# Designing a minibinder for a Bacillus cereus group-specific protein

The binder covers a surface made mostly of β-strands, with an adjoining loop, on a group-specific protein from the Bacillus cereus group. This surface offers backbone groups for hydrogen bonding, a patch of aromatic and aliphatic side chains, and some acidic residues.

Target sequence: MCYSSNASGCCPPSQFVSENICGVFHADFPVDVFNDFTGFHLATITIKADSNSAPILVTAKTPSGTIILDNGLNPDNSQTQTLPAVKIVTVSPFSEKTLIAGTYCINIIRRVR

Starting minibinder, 76 residues: SRRRHQYFWPPRRLAEIPPADGVSRKELRRLAREAERTGRPVEVPLSPNRTVITRLRRSEQSGLAYFQAEVIEEEN

Predicted complex (target, then binder):
């Protein structure tokens, strides 16, 4: 694509590629529902707790450390947050042997340069 | 496109294996034991468009080991 304008800086358009990953979790312990080792970009993270779930602690590991996305996502509620750099998203119960259950969707936008 | 359901349970005997879509708890237990014994993911077709992959994992954030079953269904 860029061969026709070598000195003028012709490049592939600076565009975004998106990926959408959804799943279901059932756990009575912390689980990593998302791992991304490539870096980037924006990630829009939605976590929804099932009606039978205990409150969920939602955390994200970022290059600058772990942040709390939700410190008590209650049953039937959802939390959506967009972050510029996310490596791991973890859902955790607050107590041992307490069931958390729900669904998640993660939309990842990666800049292709 | 693809539908993926992930199910997680600890390798401890006190935790119940969760009900998984289209896979019995007995089968999940068998697959988990095989994955633990071999150290490799165990992939089994359930139907022409459904597959279950079971593996033993360790969380990078929490450090805890757990079993993961992923039921993958291709949309027609």
């Amino acid at each position: 694509m860029c061969y026709s304008s070598n000195a003028s800086g012709c490049c592939p358009p600076s565009q975004f590629v998106s990926e959408n990953i959804c799943g279901v979790f059932h756990a009575d312990f912390p689980v990593d529902v998302f791992n991304d080792f490539t870096g980037f970009h924006l990630a829009t993270i939605t976590i929804k707790a099932d009606s039978n779930s205990a409150p969920i602690l939602v955390t994200a590991k970022t290059p600058s450390g772990t942040i709390i996305l939700d410190n008590g996502l209650n049953p039937d509620n959802s939390q959506t947050q967009t972050l510029p750099a996310v490596k791991i998203v973890t859902v955790s119960p607050f107590s041992e042997k307490t069931l958390i259950a729900g669904t998640y969707c993660i939309n990842i936008i990666r800049r292709v340069r | 496109s693809r539908r993926r359901h992930q199910y997680f349970w600890p390798p401890r005997r006190l935790a119940e294996i969760p009900p998984a879509d289209g896979v019995s708890r007995k089968e999940l237990r068998r697959l988990a034991r095989e994955a633990e014994r071999t150290g490799r993911p165990v992939e089994v077709p359930l139907s022409p468009n459904r597959t279950v992959i079971t593996r033993l994992r360790r969380s990078e954030q929490s450090g805890l080991a757990y079993f993961q079953a992923e039921v993958i269904e291709e949309e027609n």

All structures and binding outcomes here are computed predictions rather than measurements. Each mutant carries one or more replacements in the binder and is compared with the reference, the best design so far, from which it is made.

## The first strand and the target's aromatic patch

What does Y7R, in the binder's first strand, do to predicted binding?

Result: Computed binding goes down. Binder Tyr7 only grazes target Val24, yet with arginine the binder cannot be placed on the target reliably. So light a contact does not explain the loss.

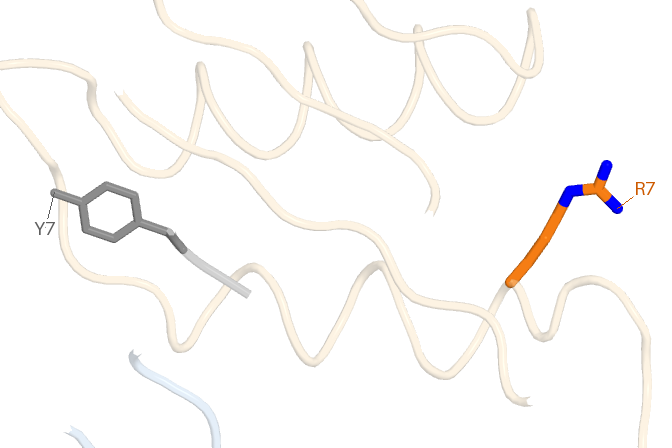
Y7R is overlaid on the earlier pose, old side chain gray and new orange, with no target residue (blue in other close-ups) near enough to draw. The close-ups each come from a single predicted structure, whose polar contacts are dashed; the text counts only contacts that most of the models share.

How do F8M, L14I, A15L and R57G fare together?

Result: The mutant underperforms in silico. In the reference, binder Phe8 rests against target Phe25 and Val31, third-strand Arg57 skims target Asn35, and the binder's loop residues Leu14 and Ala15 make no lasting contact. The mutant has no dependable bound structure, and no single replacement can be blamed.

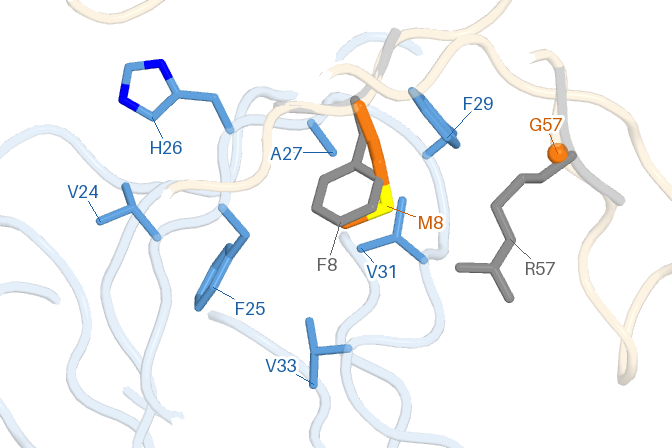
F8M and R57G are overlaid on the earlier pose, with target residues including Phe25, Phe29 and Val31.

What follows from P10F in the first strand?

Result: It is predicted to diminish binding. Binder Pro10 lies against target Phe29, whereas the mutant's placement is uncertain. Proline's compact ring and constrained backbone may suit this spot better than a large aromatic group.

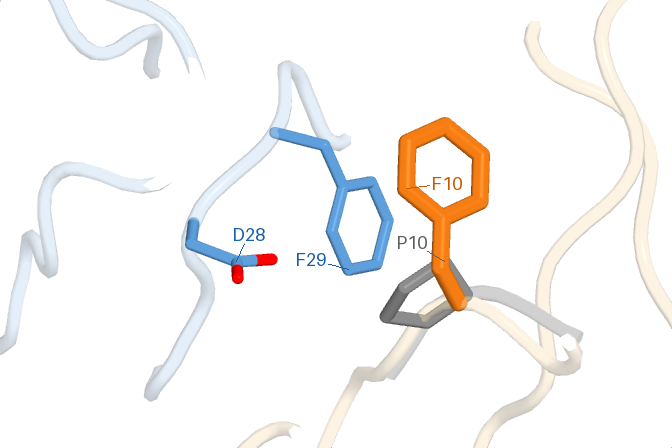
P10F is overlaid on the earlier pose beside target Asp28 and Phe29.

How does F8L alone compare with the reference?

Result: Computed binding goes up sharply, and this mutant becomes the reference. Where binder Phe8 meets target Phe25 and Val31, Leu8 nestles among target Phe25, Val33 and Tyr104, and its backbone hydrogen-bonds to those of target Val24 and His26. The smaller hydrophobic side chain plausibly lets the strand settle closer and extend the target's sheet.

The change spreads across the interface. Binder Arg4 and Pro10 gain packing against target Ile21 and Ala27, respectively, and binder Arg57 hydrogen-bonds to target Asn35. Meanwhile, binder Glu60 leaves target Phe37, and binder Gln61 loses its hydrogen bond to target Thr90.

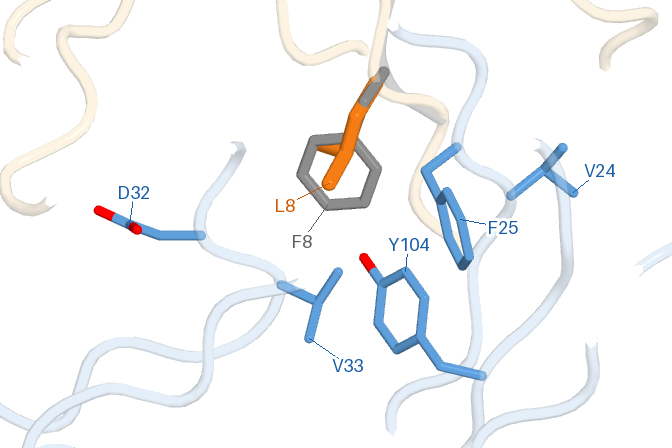
F8L is shown with the old binder overlaid on the new pose, near target Val24, Phe25, Val33 and Tyr104.

## The strand pairing and its surroundings

What happens when Q6N shortens a first-strand side chain?

Result: Predicted affinity decreases. Binder Gln6 pairs its backbone with target Cys22 and Val24, leans on target Ile21 and hydrogen-bonds to target Tyr104. Asn6 keeps those bonds and adds one to the Cys22 backbone, but no longer packs against Ile21, while binder Leu8 loses touch with Tyr104. The lost packing may outweigh the added bond here.

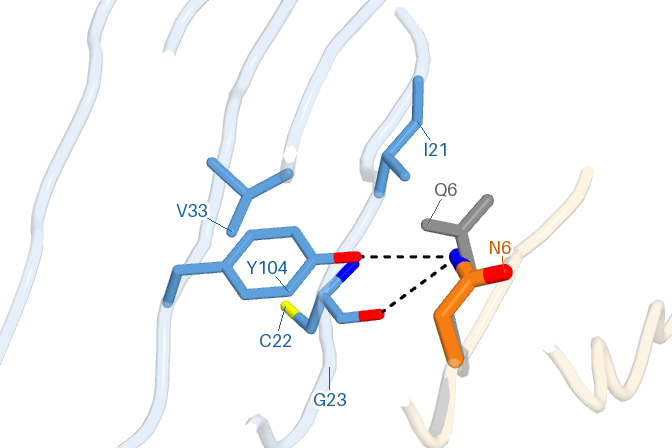
Q6N appears with target Ile21, Cys22 and Tyr104.

What is the effect of L64E in the fourth strand?

Result: It brings a predicted loss. Binder Leu64 and Glu64 both lie against target Phe29, and binder Leu8 picks up contact with target Val31. A carboxylate may be a poorer neighbor for the aromatic ring in this setting, though no lost contact accounts for the outcome.

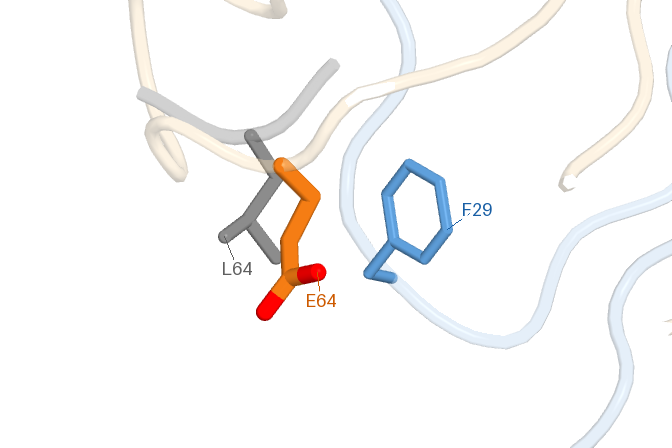
L64E is shown beside target Phe29.

Does P45R, in the second strand, alter computed binding?

Result: It goes down. Neither proline nor arginine here holds a contact with the target. Binder Arg4 stops packing against target Glu19, but the cause of the loss is unclear.

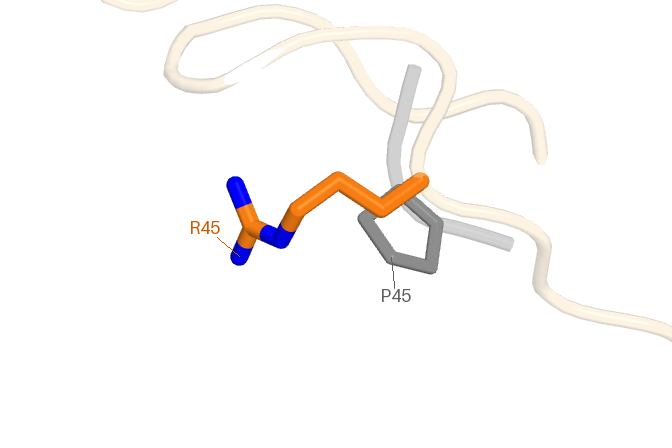
P45R is shown with no target residue close enough to draw.

What comes of combining Q6N, P11A, R55T and L64E?

Result: The combination outperforms the reference in silico, and all four replacements are carried forward. Binder Asn6 retains backbone pairing with target Cys22 and Val24 but lacks glutamine's contacts with target Ile21 and Tyr104. Binder Glu64 stays against target Phe29, while binder positions 11, in a loop, and 55, in the third strand, have no stable target contact before or after.

Elsewhere, binder Pro10 gains target His26 as a neighbor. Binder Arg4 and Leu8 lose their packing against target Glu19 and Tyr104, respectively, and binder Arg57 loses its bond to target Asn35. These contacts do not readily explain the gain. Q6N and L64E each underperform alone, so the credit belongs to the set.

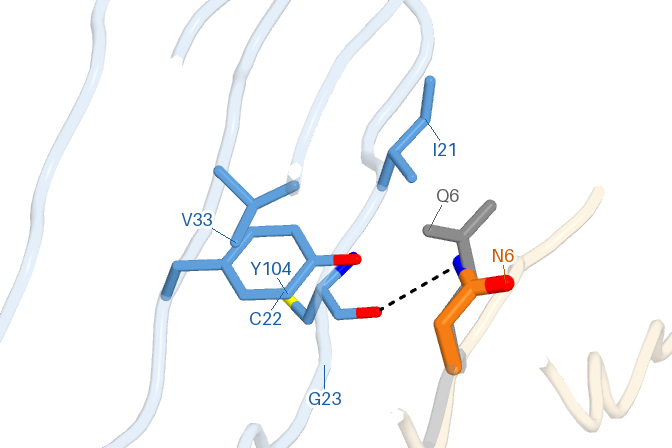
Q6N is drawn with target Ile21, Cys22, Val33 and Tyr104.

## Side chains along the paired strand

How does the design respond to N6H?

Result: Predicted affinity decreases steeply. Binder His6 keeps asparagine's backbone pairing, adds contact with target Ile21 and hydrogen-bonds to target Tyr104, which binder Leu8 also touches again. The added contacts do not explain the loss, though a rigid ring may fit poorly here.

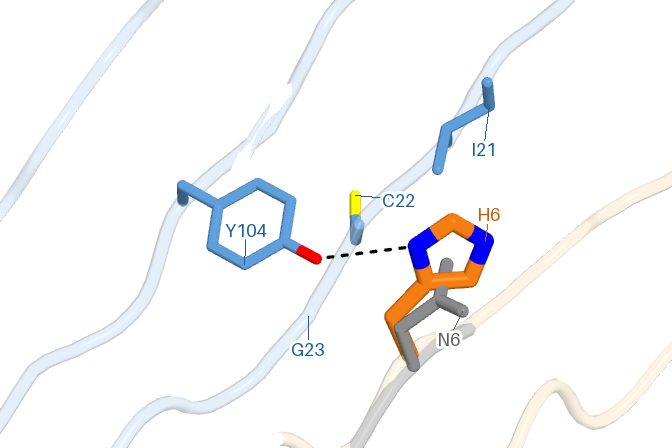
N6H is shown near target Ile21, Cys22, Gly23 and Tyr104.

What does R4Y do earlier in the same strand?

Result: The mutant underperforms in silico. Binder Arg4 forms a salt bridge with target Glu19, rests on target Ile21 and pairs its backbone with target Cys22. Tyr4 keeps the latter contacts and adds a backbone bond to target Asn20, but merely lies against Glu19. Losing the charge pair is the likely cost.

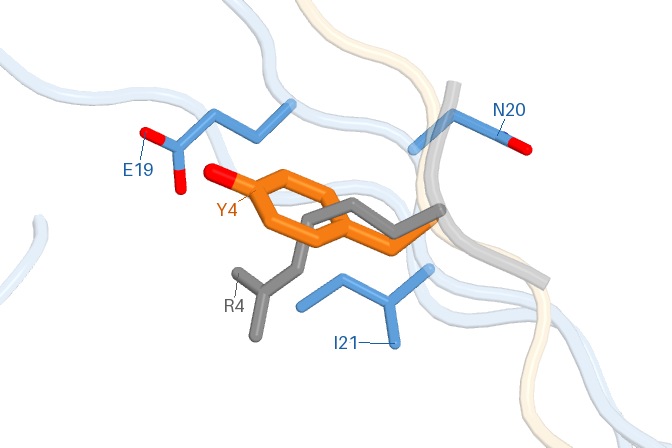
R4Y appears beside target Glu19, Asn20 and Ile21.

What if N6L puts a hydrocarbon in place of the amide?

Result: The predicted loss is large. Binder Leu6 makes the same backbone bonds to target Cys22 and Val24 as Asn6, so the contacts offer no explanation. A polar side chain may be preferable so close to the target's backbone and its Tyr104 hydroxyl.

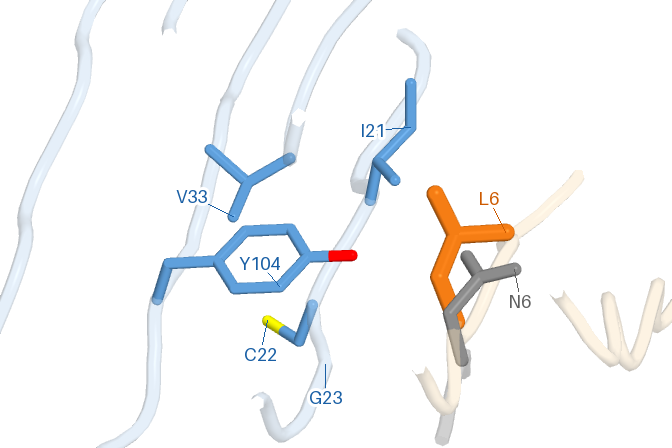
N6L is drawn with target Ile21, Cys22, Val33 and Tyr104.

How does N6Y fare?

Result: Computed binding drops far below that of the reference. Binder Tyr6 preserves the backbone pairing and gains contact with target Ile21, while binder Arg4 loses its own. The bulky ring may crowd out its neighbor on the same face of the strand.

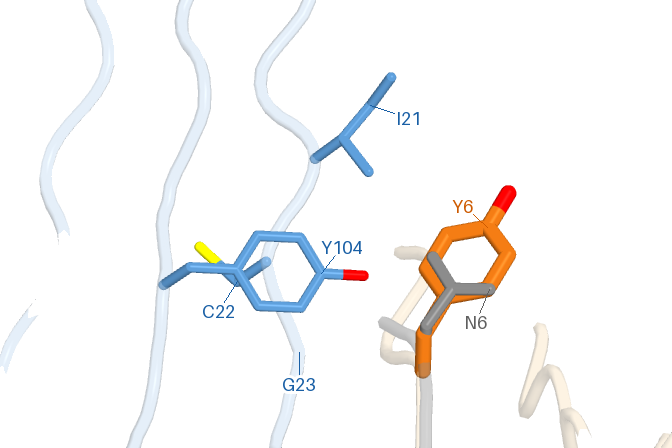
N6Y is shown with target Ile21, Cys22, Gly23 and Tyr104.

What is the joint effect of N6Q, L8V, V52I and T54V?

Result: The set is predicted to diminish binding greatly. Binder Gln6 regains target Ile21 and Tyr104. Binder Val8 keeps leucine's backbone bonds and its contact with target Phe25, but meets target Val31 instead of Val33. Binder positions 52 and 54, in the third strand, have no lasting target contact in either design. Valine may be too short at position 8, but this mutant does not isolate it.

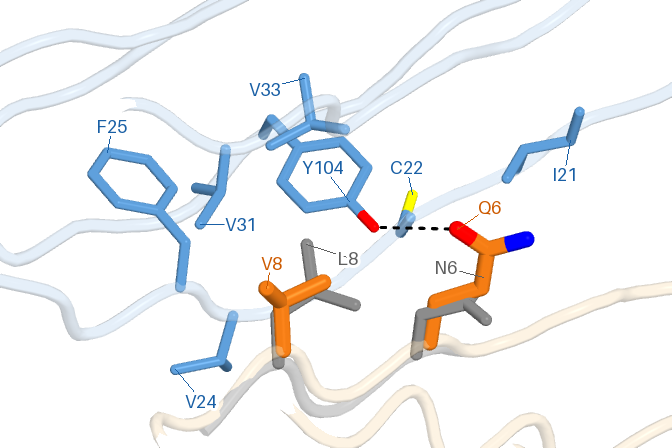
L8V and N6Q appear with target Ile21, Phe25, Val31, Val33 and Tyr104.

## The helix, strands and loop around the site

What does the charge reversal E36K do in the binder's helix?

Result: It is predicted to boost binding and joins the reference. Neither Glu36 nor Lys36 of the binder touches the target consistently, so direct contacts give no reason. Longer-range attraction to the target's acidic residues is one possibility.

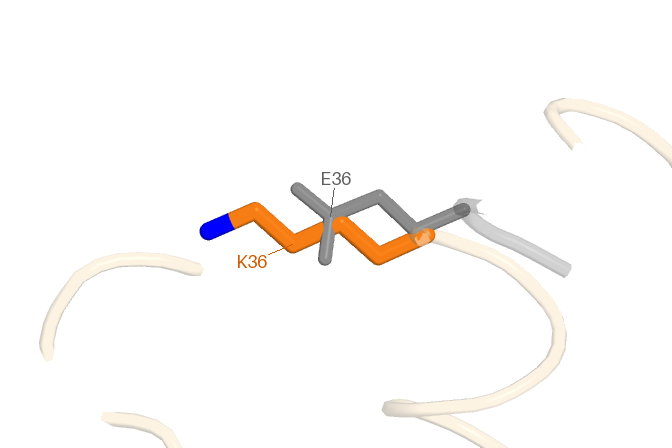
E36K is shown without target residues, none being near enough to draw.

How does N6Q alone perform in this background?

Result: Predicted affinity decreases. In the current reference, binder Asn6 hydrogen-bonds through its side chain to target Tyr104 and the backbone of target Cys22. Gln6 keeps the strand pairing and the Tyr104 bond but trades the extra Cys22 bond for contact with target Ile21, and binder Leu8 gains target Val33. Since Q6N alone is also a predicted loss earlier, the preferred amide appears to depend on the rest of the binder.

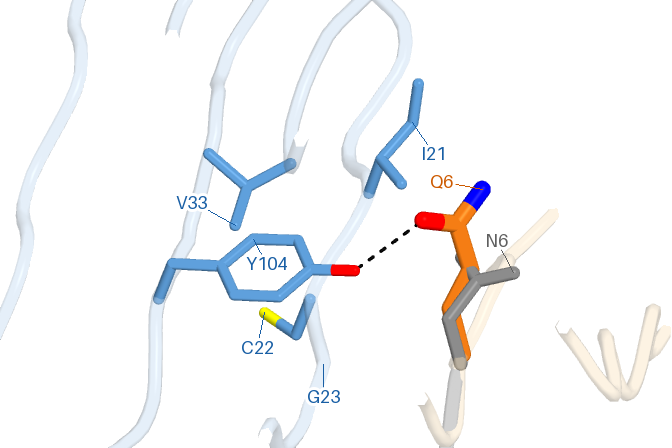
N6Q is drawn near target Ile21, Cys22, Val33 and Tyr104.

What happens with S59R in the third strand?

Result: Computed binding goes down sharply. Binder Ser59 touches target Phe29 and hydrogen-bonds to the backbone of target Pro30. Arg59 does likewise, adding packing against Pro30 and a salt bridge to target Asp32. Binder Leu8 gains target Val33, but binder Gln61 loses its hold on Pro30. Crowding at this target loop may cost more than the salt bridge returns.

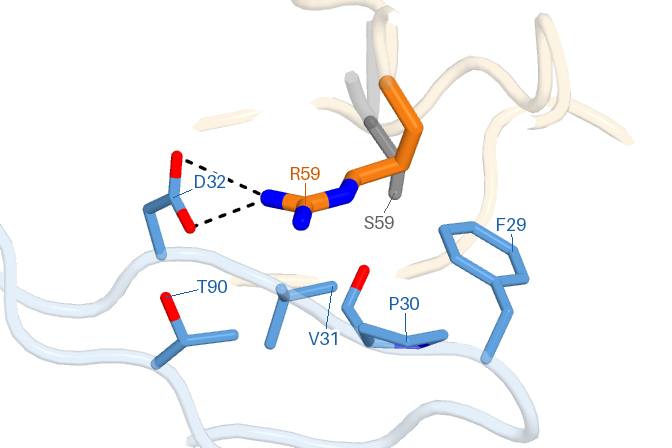
S59R appears with target Phe29, Pro30 and Asp32.

What follows from R3H in the first strand?

Result: The mutant underperforms by a wide margin in silico. Binder Arg3 and His3 both only brush target Asn20, and binder Leu8 gains target Val33, which leaves the loss unexplained. Reduced positive charge could contribute.

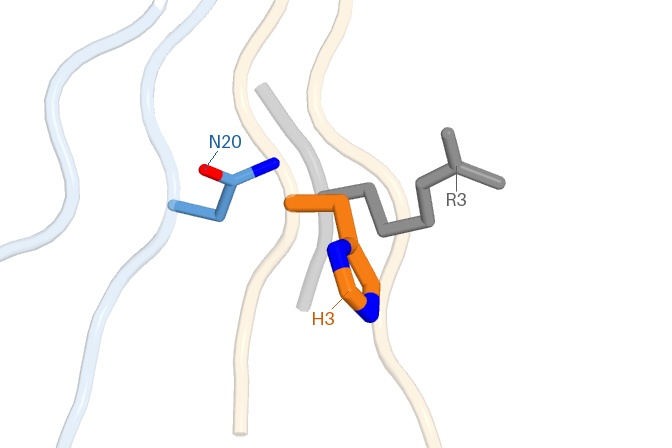
R3H is shown beside target Asn20.

How does R4H compare with the reference?

Result: It gives a large predicted loss. Binder His4 keeps arginine's contacts with target Ile21 and Cys22 and adds backbone pairing with target Asn20, while binder Leu8 gains target Val33. As with tyrosine, however, the salt bridge to target Glu19 disappears, suggesting that this position needs a long, positively charged side chain.

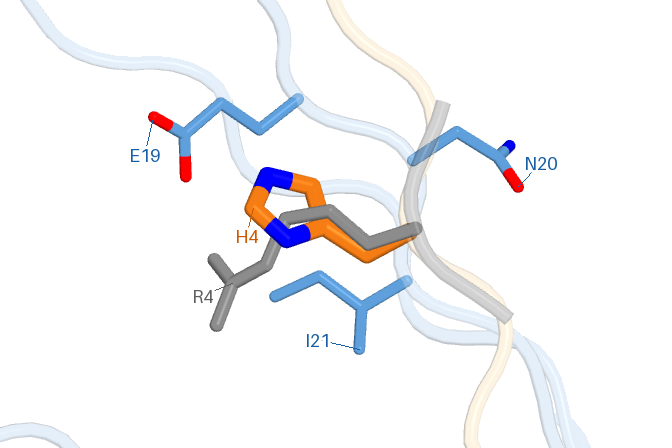
R4H is drawn with target Glu19, Asn20 and Ile21.

What does R13M do in the loop after the first strand?

Result: Predicted affinity increases, and the replacement is kept. Binder Arg13 forms a salt bridge with target Asp28, which Met13 scarcely reaches. Binder Glu16, however, now hydrogen-bonds to target His26 through both backbone and side chain and rests against target Leu99. Releasing the salt bridge may let the loop settle more favorably.

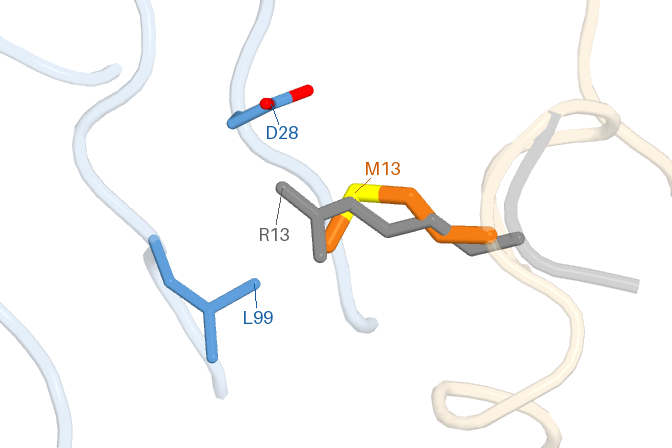
R13M appears with target Asp28 and Leu99.

## The interface as a whole

The best design carries Q6N, F8L, P11A, R13M, E36K, R55T and L64E. It far outperforms the starting design in silico, and its interface is predicted with confidence.

Final sequence: SRRRHNYLWPARMLAEIPPADGVSRKELRRLAREAKRTGRPVEVPLSPNRTVITTLRRSEQSGEAYFQAEVIEEEN

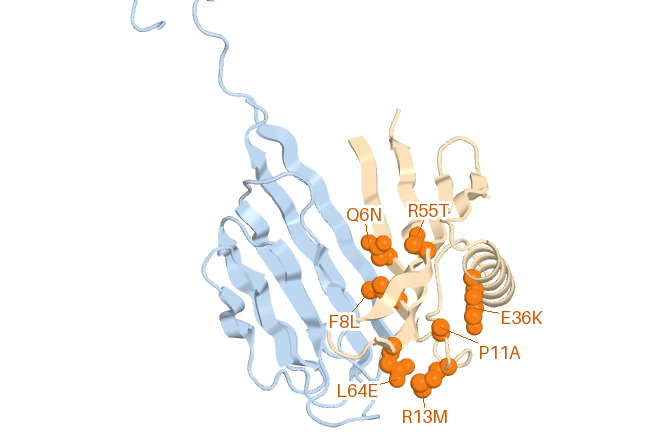
The whole final complex shows the target in pale blue and the binder in pale orange, with side chains that differ from the start as orange spheres.

The predictions favor a binder whose first strand joins the target's sheet, with binder positions 4, 6 and 8 pairing with the backbone of target Cys22, Val24 and His26. Position 4 does best with arginine, which reaches target Glu19 while covering Ile21. Position 6 prefers an amide, asparagine in the final setting, near target Tyr104. Position 8 favors leucine against target Phe25 and Val33.

Beside this strand, binder Pro10, Ser59, Glu64 and Tyr66 surround target Phe29, with compact side chains favored at 10 and 59. In the binder's loop, Arg12 forms a salt bridge with target Asp28, Glu16 engages target His26, and methionine is preferred to arginine at 13. Binder Arg3 and Lys36 are also favored despite little or no direct contact.

The predictions argue against rings or leucine at binder position 6, giving up arginine at 3 or 4, adding bulk at 10 or 59, and placing arginine at 7 or 45. Extra contacts or positive charge alone do not ensure a predicted gain, so each side chain is best judged in the binder that will carry it.